Substitutions in a nanobody modelled against an HNH domain-containing protein

The target was an HNH domain-containing protein, represented by this sequence: MTEQQEKQRRYALAKSGGVCEVCGQRPLCGALQGAHRIGNTKSNRAKYGDFIIDHILNIGMTCSLRCNDALDISRNEGACIALCKAIYEREALKYQTGRQ

The starting binder was a nanobody, numbered sequentially along its chain: EVQLVESGGGLVQPGGSLTLSCAASGFTVSNYIMAWYRQAPGKKRELVAGILRDGTTDYMDSVKGRFTISRDNAKNSVYLQMNSLRAEDTAVYYCATDIKVRSGGTSRDVFLWGQGTLVTVSS

Predicted complex (target, then binder):
């Protein structure tokens, strides 16, 4: 796991509050797992690029493979493009809030 | 070194057209998502248009149908064709991308901006 991937997991976990994003349950015995909204596939990386696929906004914390599948938006191109826009809009906010 | 340089800005009347260019050096534009942003005085920098690696494009609602982003891989450049310009389109326009920079076997993301080019829409 790269340093960037570890950072994205920590952020997603903190944002989740320790509960599954899909079902709302708090795992008793296991840890939440990081799941991609735009799936981590060769074709998606070729289309959207590594920055999008590895971005913290593309990661949600889920408790199971069933919840991972429910998080996956890869078949909905409109949703994928909307997420790309949200990520790039967030990058612009750094110049508004960080203009010190 | 990596660089983005915008050009083509200027003064234009409402209803007019303008083509912005973004020349890249030090990296290949087709390997990355490329985007145009704009920032009017006293306002937040906002995303205007984007082009994905596969050529898919998208736009902010207020410019849909008026602006077209395109890419010329042979010239390693990205363009923004702006038609039916309005006073609210007045801004400094920036091209931008997120590139990976490798140093010593590690990599980090760098969000690269150009210097901007001023577009003024005024009668």

All structures and changes in binding were predicted computationally, not measured in the laboratory.

With the CDR2 substitution D58T, the starting design was predicted to be outperformed as a binder of the target. Binder D58 had rested against target I81 and formed a salt bridge with target K85, whereas threonine simply lay against K85. The salt bridge therefore seemed dispensable, although the contacts did not explain why giving it up helped. The mutant became the incumbent, the design on which further substitutions were made.

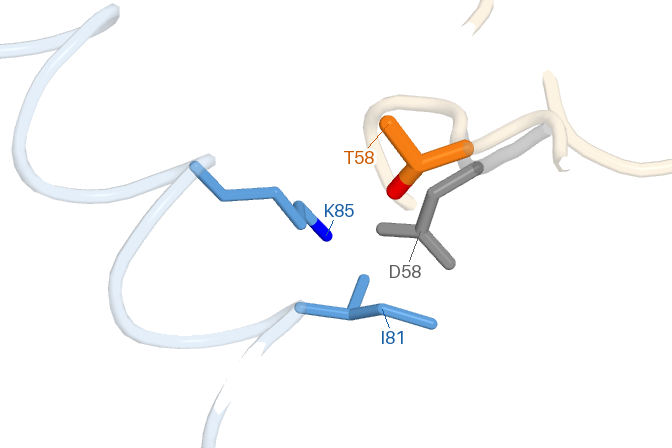
Close-up of D58T, with the old side chain in gray, the new one in orange, and target I81 and K85 in blue. The close-ups each come from a single predicted structure, whose polar contacts are dashed; the text follows the consensus of the predictions, so the two can differ.

As a result of K100H in CDR3, much of the predicted affinity was lost, and the incumbent was retained. Binder K100 had touched target D50, while the histidine mutant could not be placed reliably on the target. Histidine is shorter than lysine and mostly uncharged at neutral pH, so it may have been a poorer neighbor for that acidic residue.

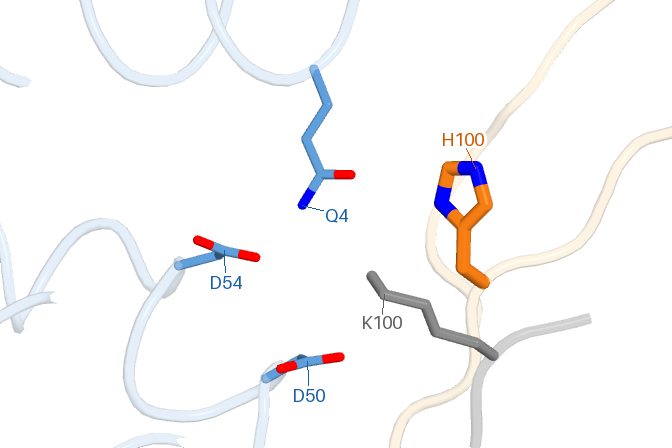
Close-up of K100H with target Q4, D50 and D54.

The F111M mutant's modelled affinity was far lower than the incumbent's, and the substitution was dropped. In CDR3, binder F111 had lain against target F51, Y88 and E91; with methionine, no dependable binding arrangement emerged. Methionine is hydrophobic but flexible, which suggested that this largely aromatic patch favored a flat, rigid ring.

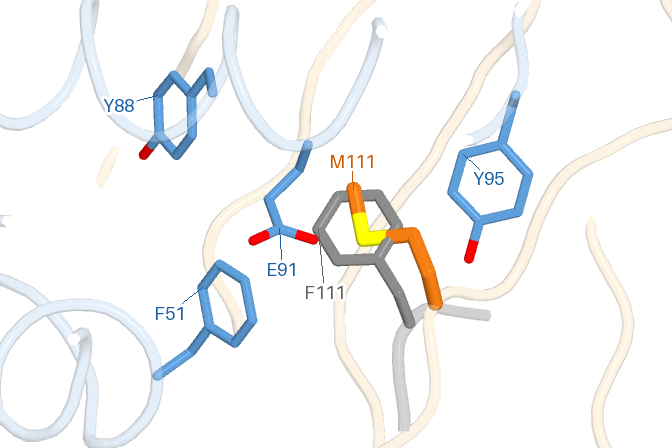
Close-up of F111M with target F51, Y88, E91 and Y95.

In the presence of D54I in CDR2, predicted binding appeared greatly diminished, so aspartate was kept. Binder D54 had sat against target K47 and formed a salt bridge with it. Isoleucine cannot pair with a positive charge, a plausible cause of the loss, although the mutant's position on the target was too uncertain to confirm this.

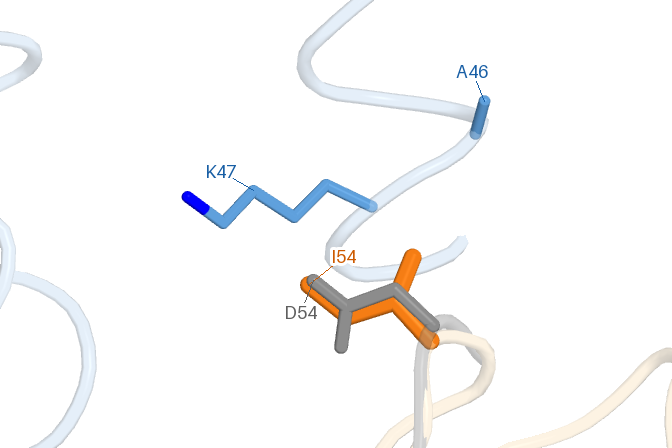
Close-up of binder substitution D54I with target A46 and K47.

Taken on its own, D98E in CDR3 was predicted to disfavor binding and was not adopted. Binder D98 had contacted target F51 and formed a hydrogen bond with target Y88. The mutant yielded no trustworthy complex. Because glutamate keeps the charge and adds a methylene group, a longer acidic side chain was probably harder to accommodate beside these rings.

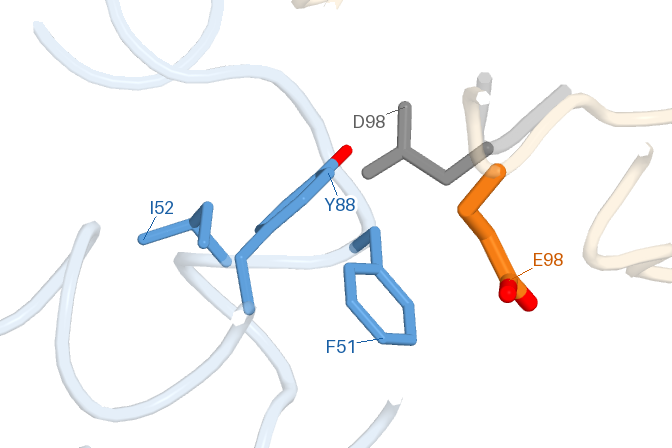
Close-up of D98E with target F51, I52 and Y88.

When L52D was introduced into CDR2, the incumbent remained by far the better predicted binder. Binder L52 had nestled against target K47 and Y48, and the mutant's contacts could not be established. Aspartate might have seemed a suitable partner for the lysine, but the result suggested that nonpolar contact with the lysine's hydrocarbon stem and the tyrosine ring mattered more.

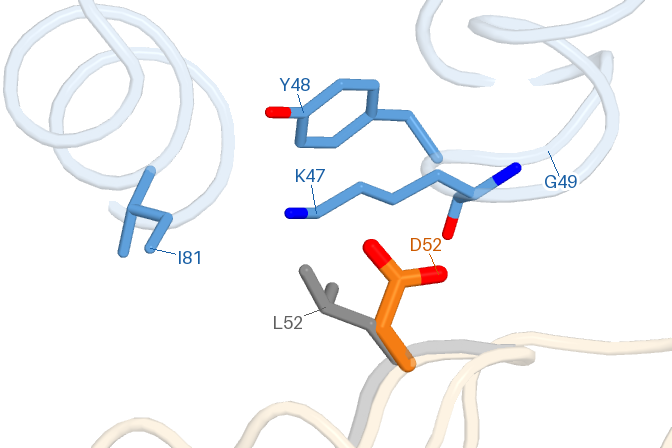
Close-up of L52D, laid onto the earlier design's pose, with target K47, Y48, G49 and I81.

As a result of R53P in CDR2, computed affinity fell sharply, and the incumbent stood. Binder R53 had hydrogen-bonded to the backbone of target R45 and A46, touched A46 and K47, and shared a backbone-to-backbone hydrogen bond with K47. The mutant had no well-defined placement. Proline lacks both a long polar side chain and a backbone amide hydrogen, and it constrains the loop, so it could have disrupted this pairing in several ways.

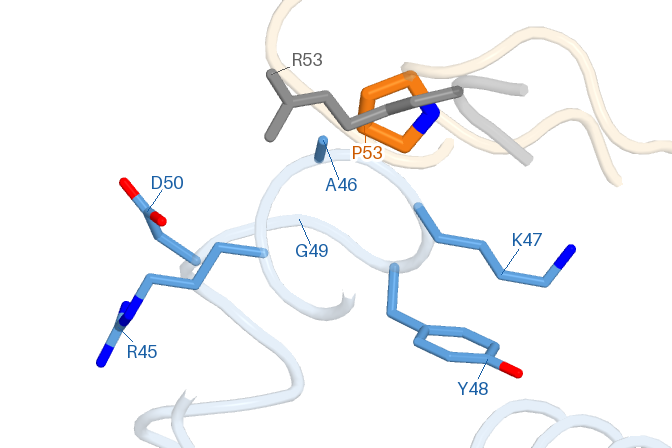
Close-up of R53P with target R45, A46, K47, Y48, G49 and D50.

The D109W mutant's predicted affinity was higher than the incumbent's, and this CDR3 substitution was carried forward with D58T. Binder D109 had only grazed target Q4 and F51, whereas tryptophan lay against target D50 and F51. Elsewhere, binder T58 gained contact with target I81, binder F111 with target Y95, and binder W113 with target A92. The broad indole ring probably covered surface that aspartate could not reach, and removing a negative charge near target D50 may also have helped.

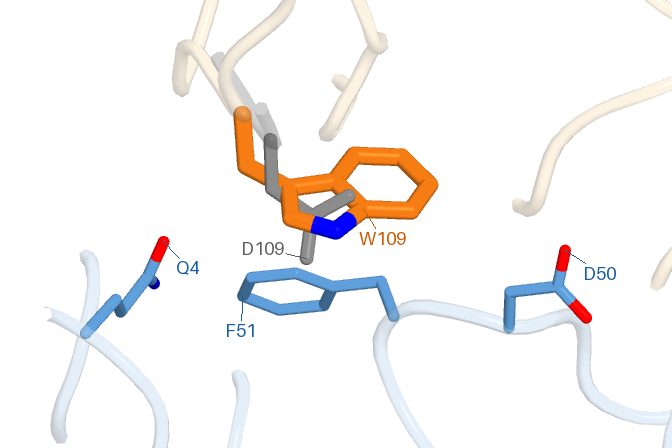
Close-up of D109W with target Q4, D50 and F51.

In the presence of F111L, modelled binding appeared much weaker, and the incumbent was unchanged. The ring of binder F111 in CDR3 had by then been resting on target Y88, E91 and Y95, while the leucine mutant could not be positioned with confidence. As with methionine, a sizeable hydrophobic side chain seemed an inadequate replacement for an aromatic one.

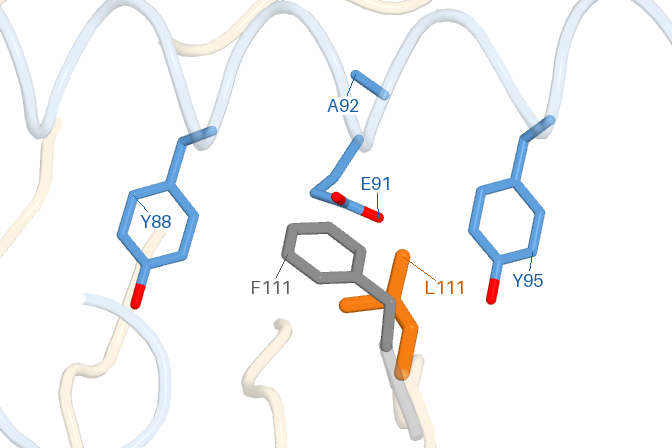
Close-up of F111L with target Y88, E91, A92 and Y95.

Taken on its own, F111V was predicted to disfavor binding strongly and was discarded. No reliable model showed what became of this position's contacts with target Y88, E91 and Y95. Valine is short and branches close to the backbone, so it presumably offered neither the reach nor the flat face that phenylalanine presented to this target helix.

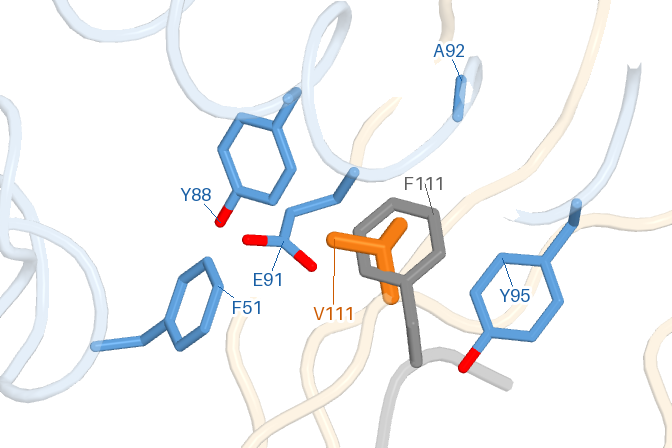
Close-up of F111V with target F51, Y88, E91, A92 and Y95.

With D98I in CDR3, the incumbent was predicted to be outperformed by a wide margin, and the substitution joined D58T and D109W. Binder D98 had touched target F51 and hydrogen-bonded to target Y88; isoleucine gave up that bond and fitted against target F51, Y88 and E91. Binder R53 also gained contact with target G49, while binder Y37 and F111 no longer lay against target Y88. A nonpolar side chain probably suited the aromatic surroundings better than a carboxylate, which is costly to shield from water and could be repelled by target E91. This reading also accommodated the poor result with glutamate.

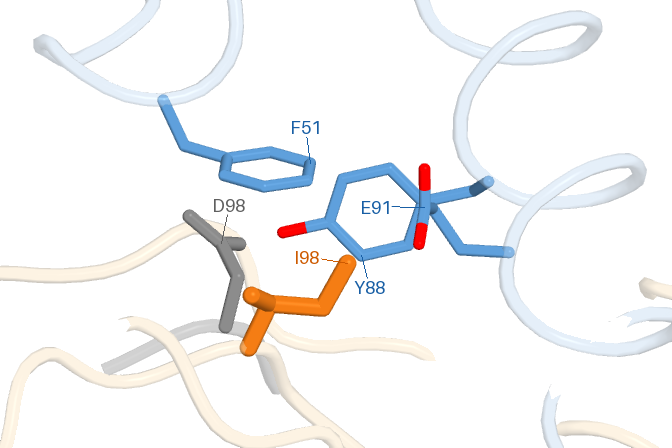
Close-up of D98I with target F51, Y88 and E91.

As a result of I98L, predicted affinity was essentially neither gained nor lost, and isoleucine stayed. Leucine at this CDR3 position preserved the contacts with target F51 and Y88 but not the one with target E91. Hydrophobic contact with the aromatic rings thus seemed more important than the exact branching of the side chain.

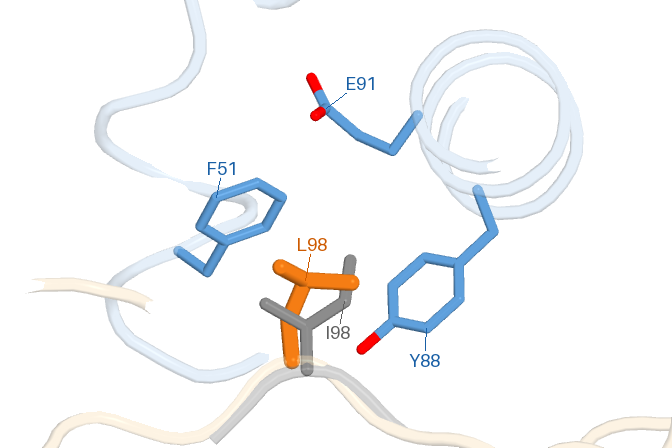
Close-up of I98L with target F51, Y88 and E91.

The L52F mutant's computed affinity was about the same as that of the incumbent, which was retained. In CDR2, leucine had contacted target K47 and Y48, whereas phenylalanine met target Y48, I81 and C84. Binder R53 also lost its contact with target G49. The site apparently accepted a larger nonpolar residue, with the new contacts perhaps offsetting those given up.

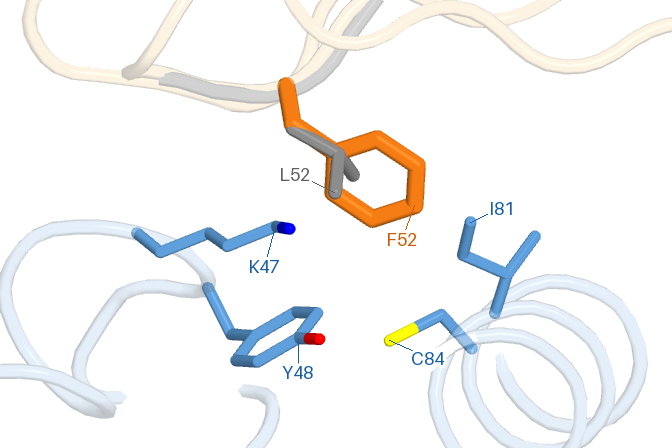
Close-up of L52F with target K47, Y48, I81 and C84.

In the presence of T58A in CDR2, predicted binding appeared largely unaffected, and threonine was kept. Binder T58 had leaned on target I81 and K85, which alanine scarcely reached, and in the mutant binder K64 came close to the similarly charged target K85. Since these changes carried no evident cost, the earlier benefit of D58T may have come more from removing aspartate than from adding threonine.

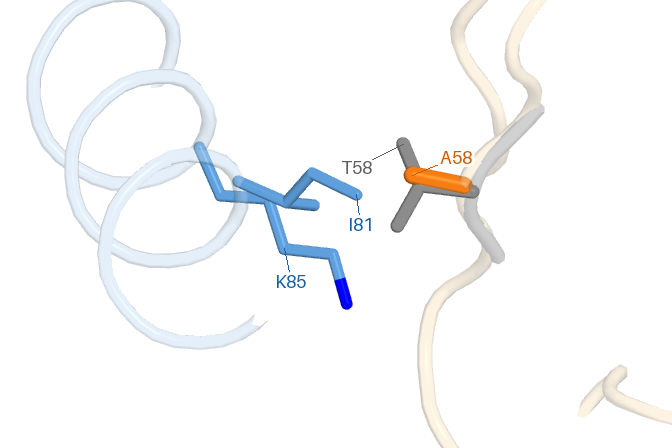
Close-up of T58A with target I81 and K85.

Taken on its own, L52E was predicted to disfavor binding severely and was rejected. The incumbent's leucine had lain against target K47 and Y48, but the mutant gave no credible arrangement to compare with it. Glutamate fared poorly despite reaching farther than aspartate, while phenylalanine had been tolerated. Negative charge was therefore a likelier problem than size at this CDR2 position.

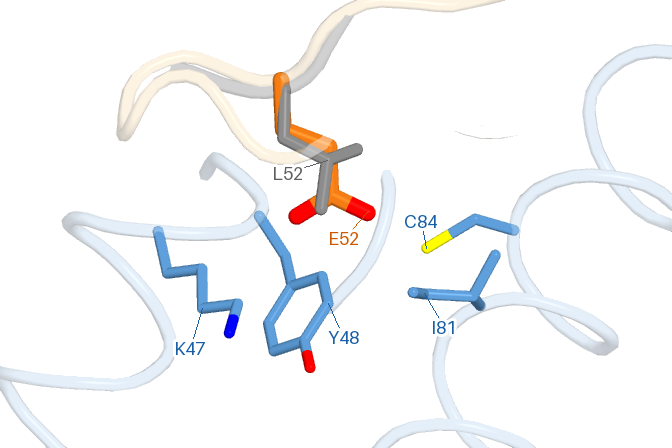
Close-up of L52E, laid onto the earlier design's pose, with target K47, Y48, I81 and C84.

With R53K in CDR2, the incumbent was roughly matched as a predicted binder and remained in place. Lysine preserved the hydrogen bond to the backbone of target R45, the contacts with target A46 and K47, and the backbone pairing with K47. It lost the hydrogen bond to target A46 and the contact with target G49. Set beside the proline result, this suggested that a long basic side chain on an ordinary backbone was sufficient.

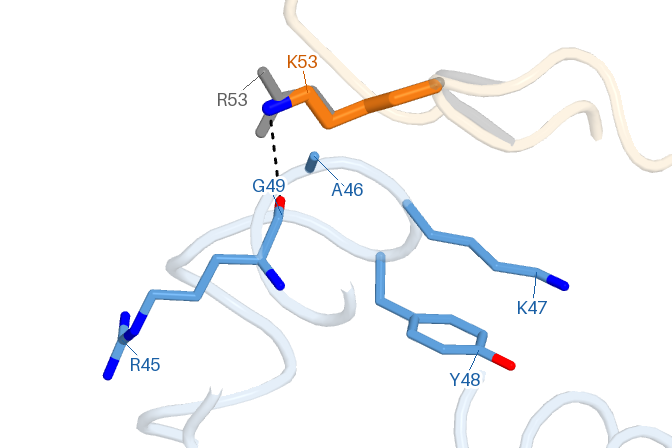
Close-up of R53K with target R45, A46, K47, Y48 and G49.

As a result of I33A in CDR1, modelled affinity declined, and isoleucine was retained. Binder I33 had fitted against target Y48, I52 and Y88, whereas alanine only brushed Y88. Binder R53 also lost its hydrogen bond to the backbone of target A46 and its packing against target K47 and G49. The smaller residue probably left a hydrophobic patch underfilled and loosened the neighboring loop.

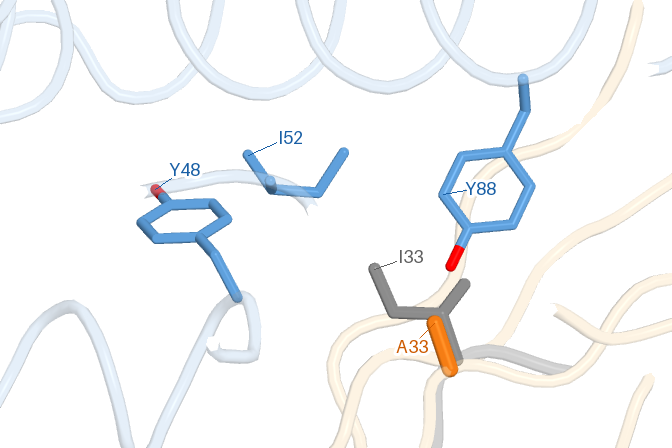
Close-up of I33A with target Y48, I52 and Y88.

The T58S mutant's predicted affinity was about equal to the incumbent's, and the substitution was not taken up. Serine made only marginal contact with target I81 and K85, on which threonine had rested. Together with the alanine result, this implied that several small, neutral residues served equally well at this CDR2 position.

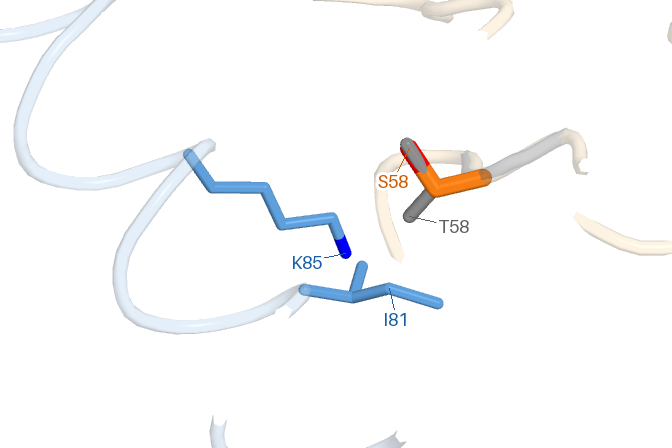
Close-up of T58S with target I81 and K85.

The best design overall carried D58T, D98I and D109W. It was predicted to bind far better than the starting nanobody, although confidence in its modelled interface was only moderate. Its sequence was: EVQLVESGGGLVQPGGSLTLSCAASGFTVSNYIMAWYRQAPGKKRELVAGILRDGTTTYMDSVKGRFTISRDNAKNSVYLQMNSLRAEDTAVYYCATIIKVRSGGTSRWVFLWGQGTLVTVSS

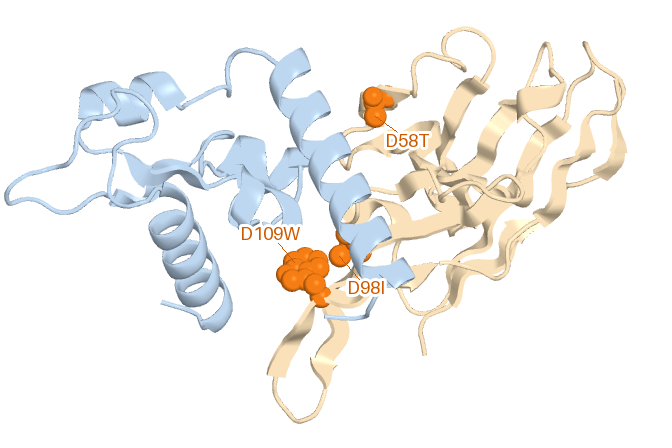
The whole final complex, with the target in pale blue, the binder in pale orange, and the side chains that differ from the start as orange spheres.

Overall, the predictions favored a binder that covered the target's aromatic residues with nonpolar side chains. In CDR3, this meant isoleucine or leucine at position 98 against target F51 and Y88, tryptophan at 109 against target D50 and F51, and phenylalanine at 111 along target E91, A92 and Y95. Around target Y48, it meant isoleucine at binder position 33 and leucine or phenylalanine at 52. The favored polar contacts came from CDR2, with arginine or lysine at 53 engaging the target backbone around R45 to K47, and aspartate at 54 pairing with target K47. Binder position 58 accepted threonine, serine or alanine. Binder Y37, R45, L47, Y59 and W113 also contacted the target between K85 and Q96, but they were not varied, so their preferences remained unknown.

The predictions argued against acidic residues at binder positions 52, 58, 98 and 109, even where one formed a salt bridge or a hydrogen bond. They also disfavored alanine at 33, proline at 53, isoleucine at 54, histidine in place of lysine at 100, and replacing the ring at 111 with methionine, leucine or valine.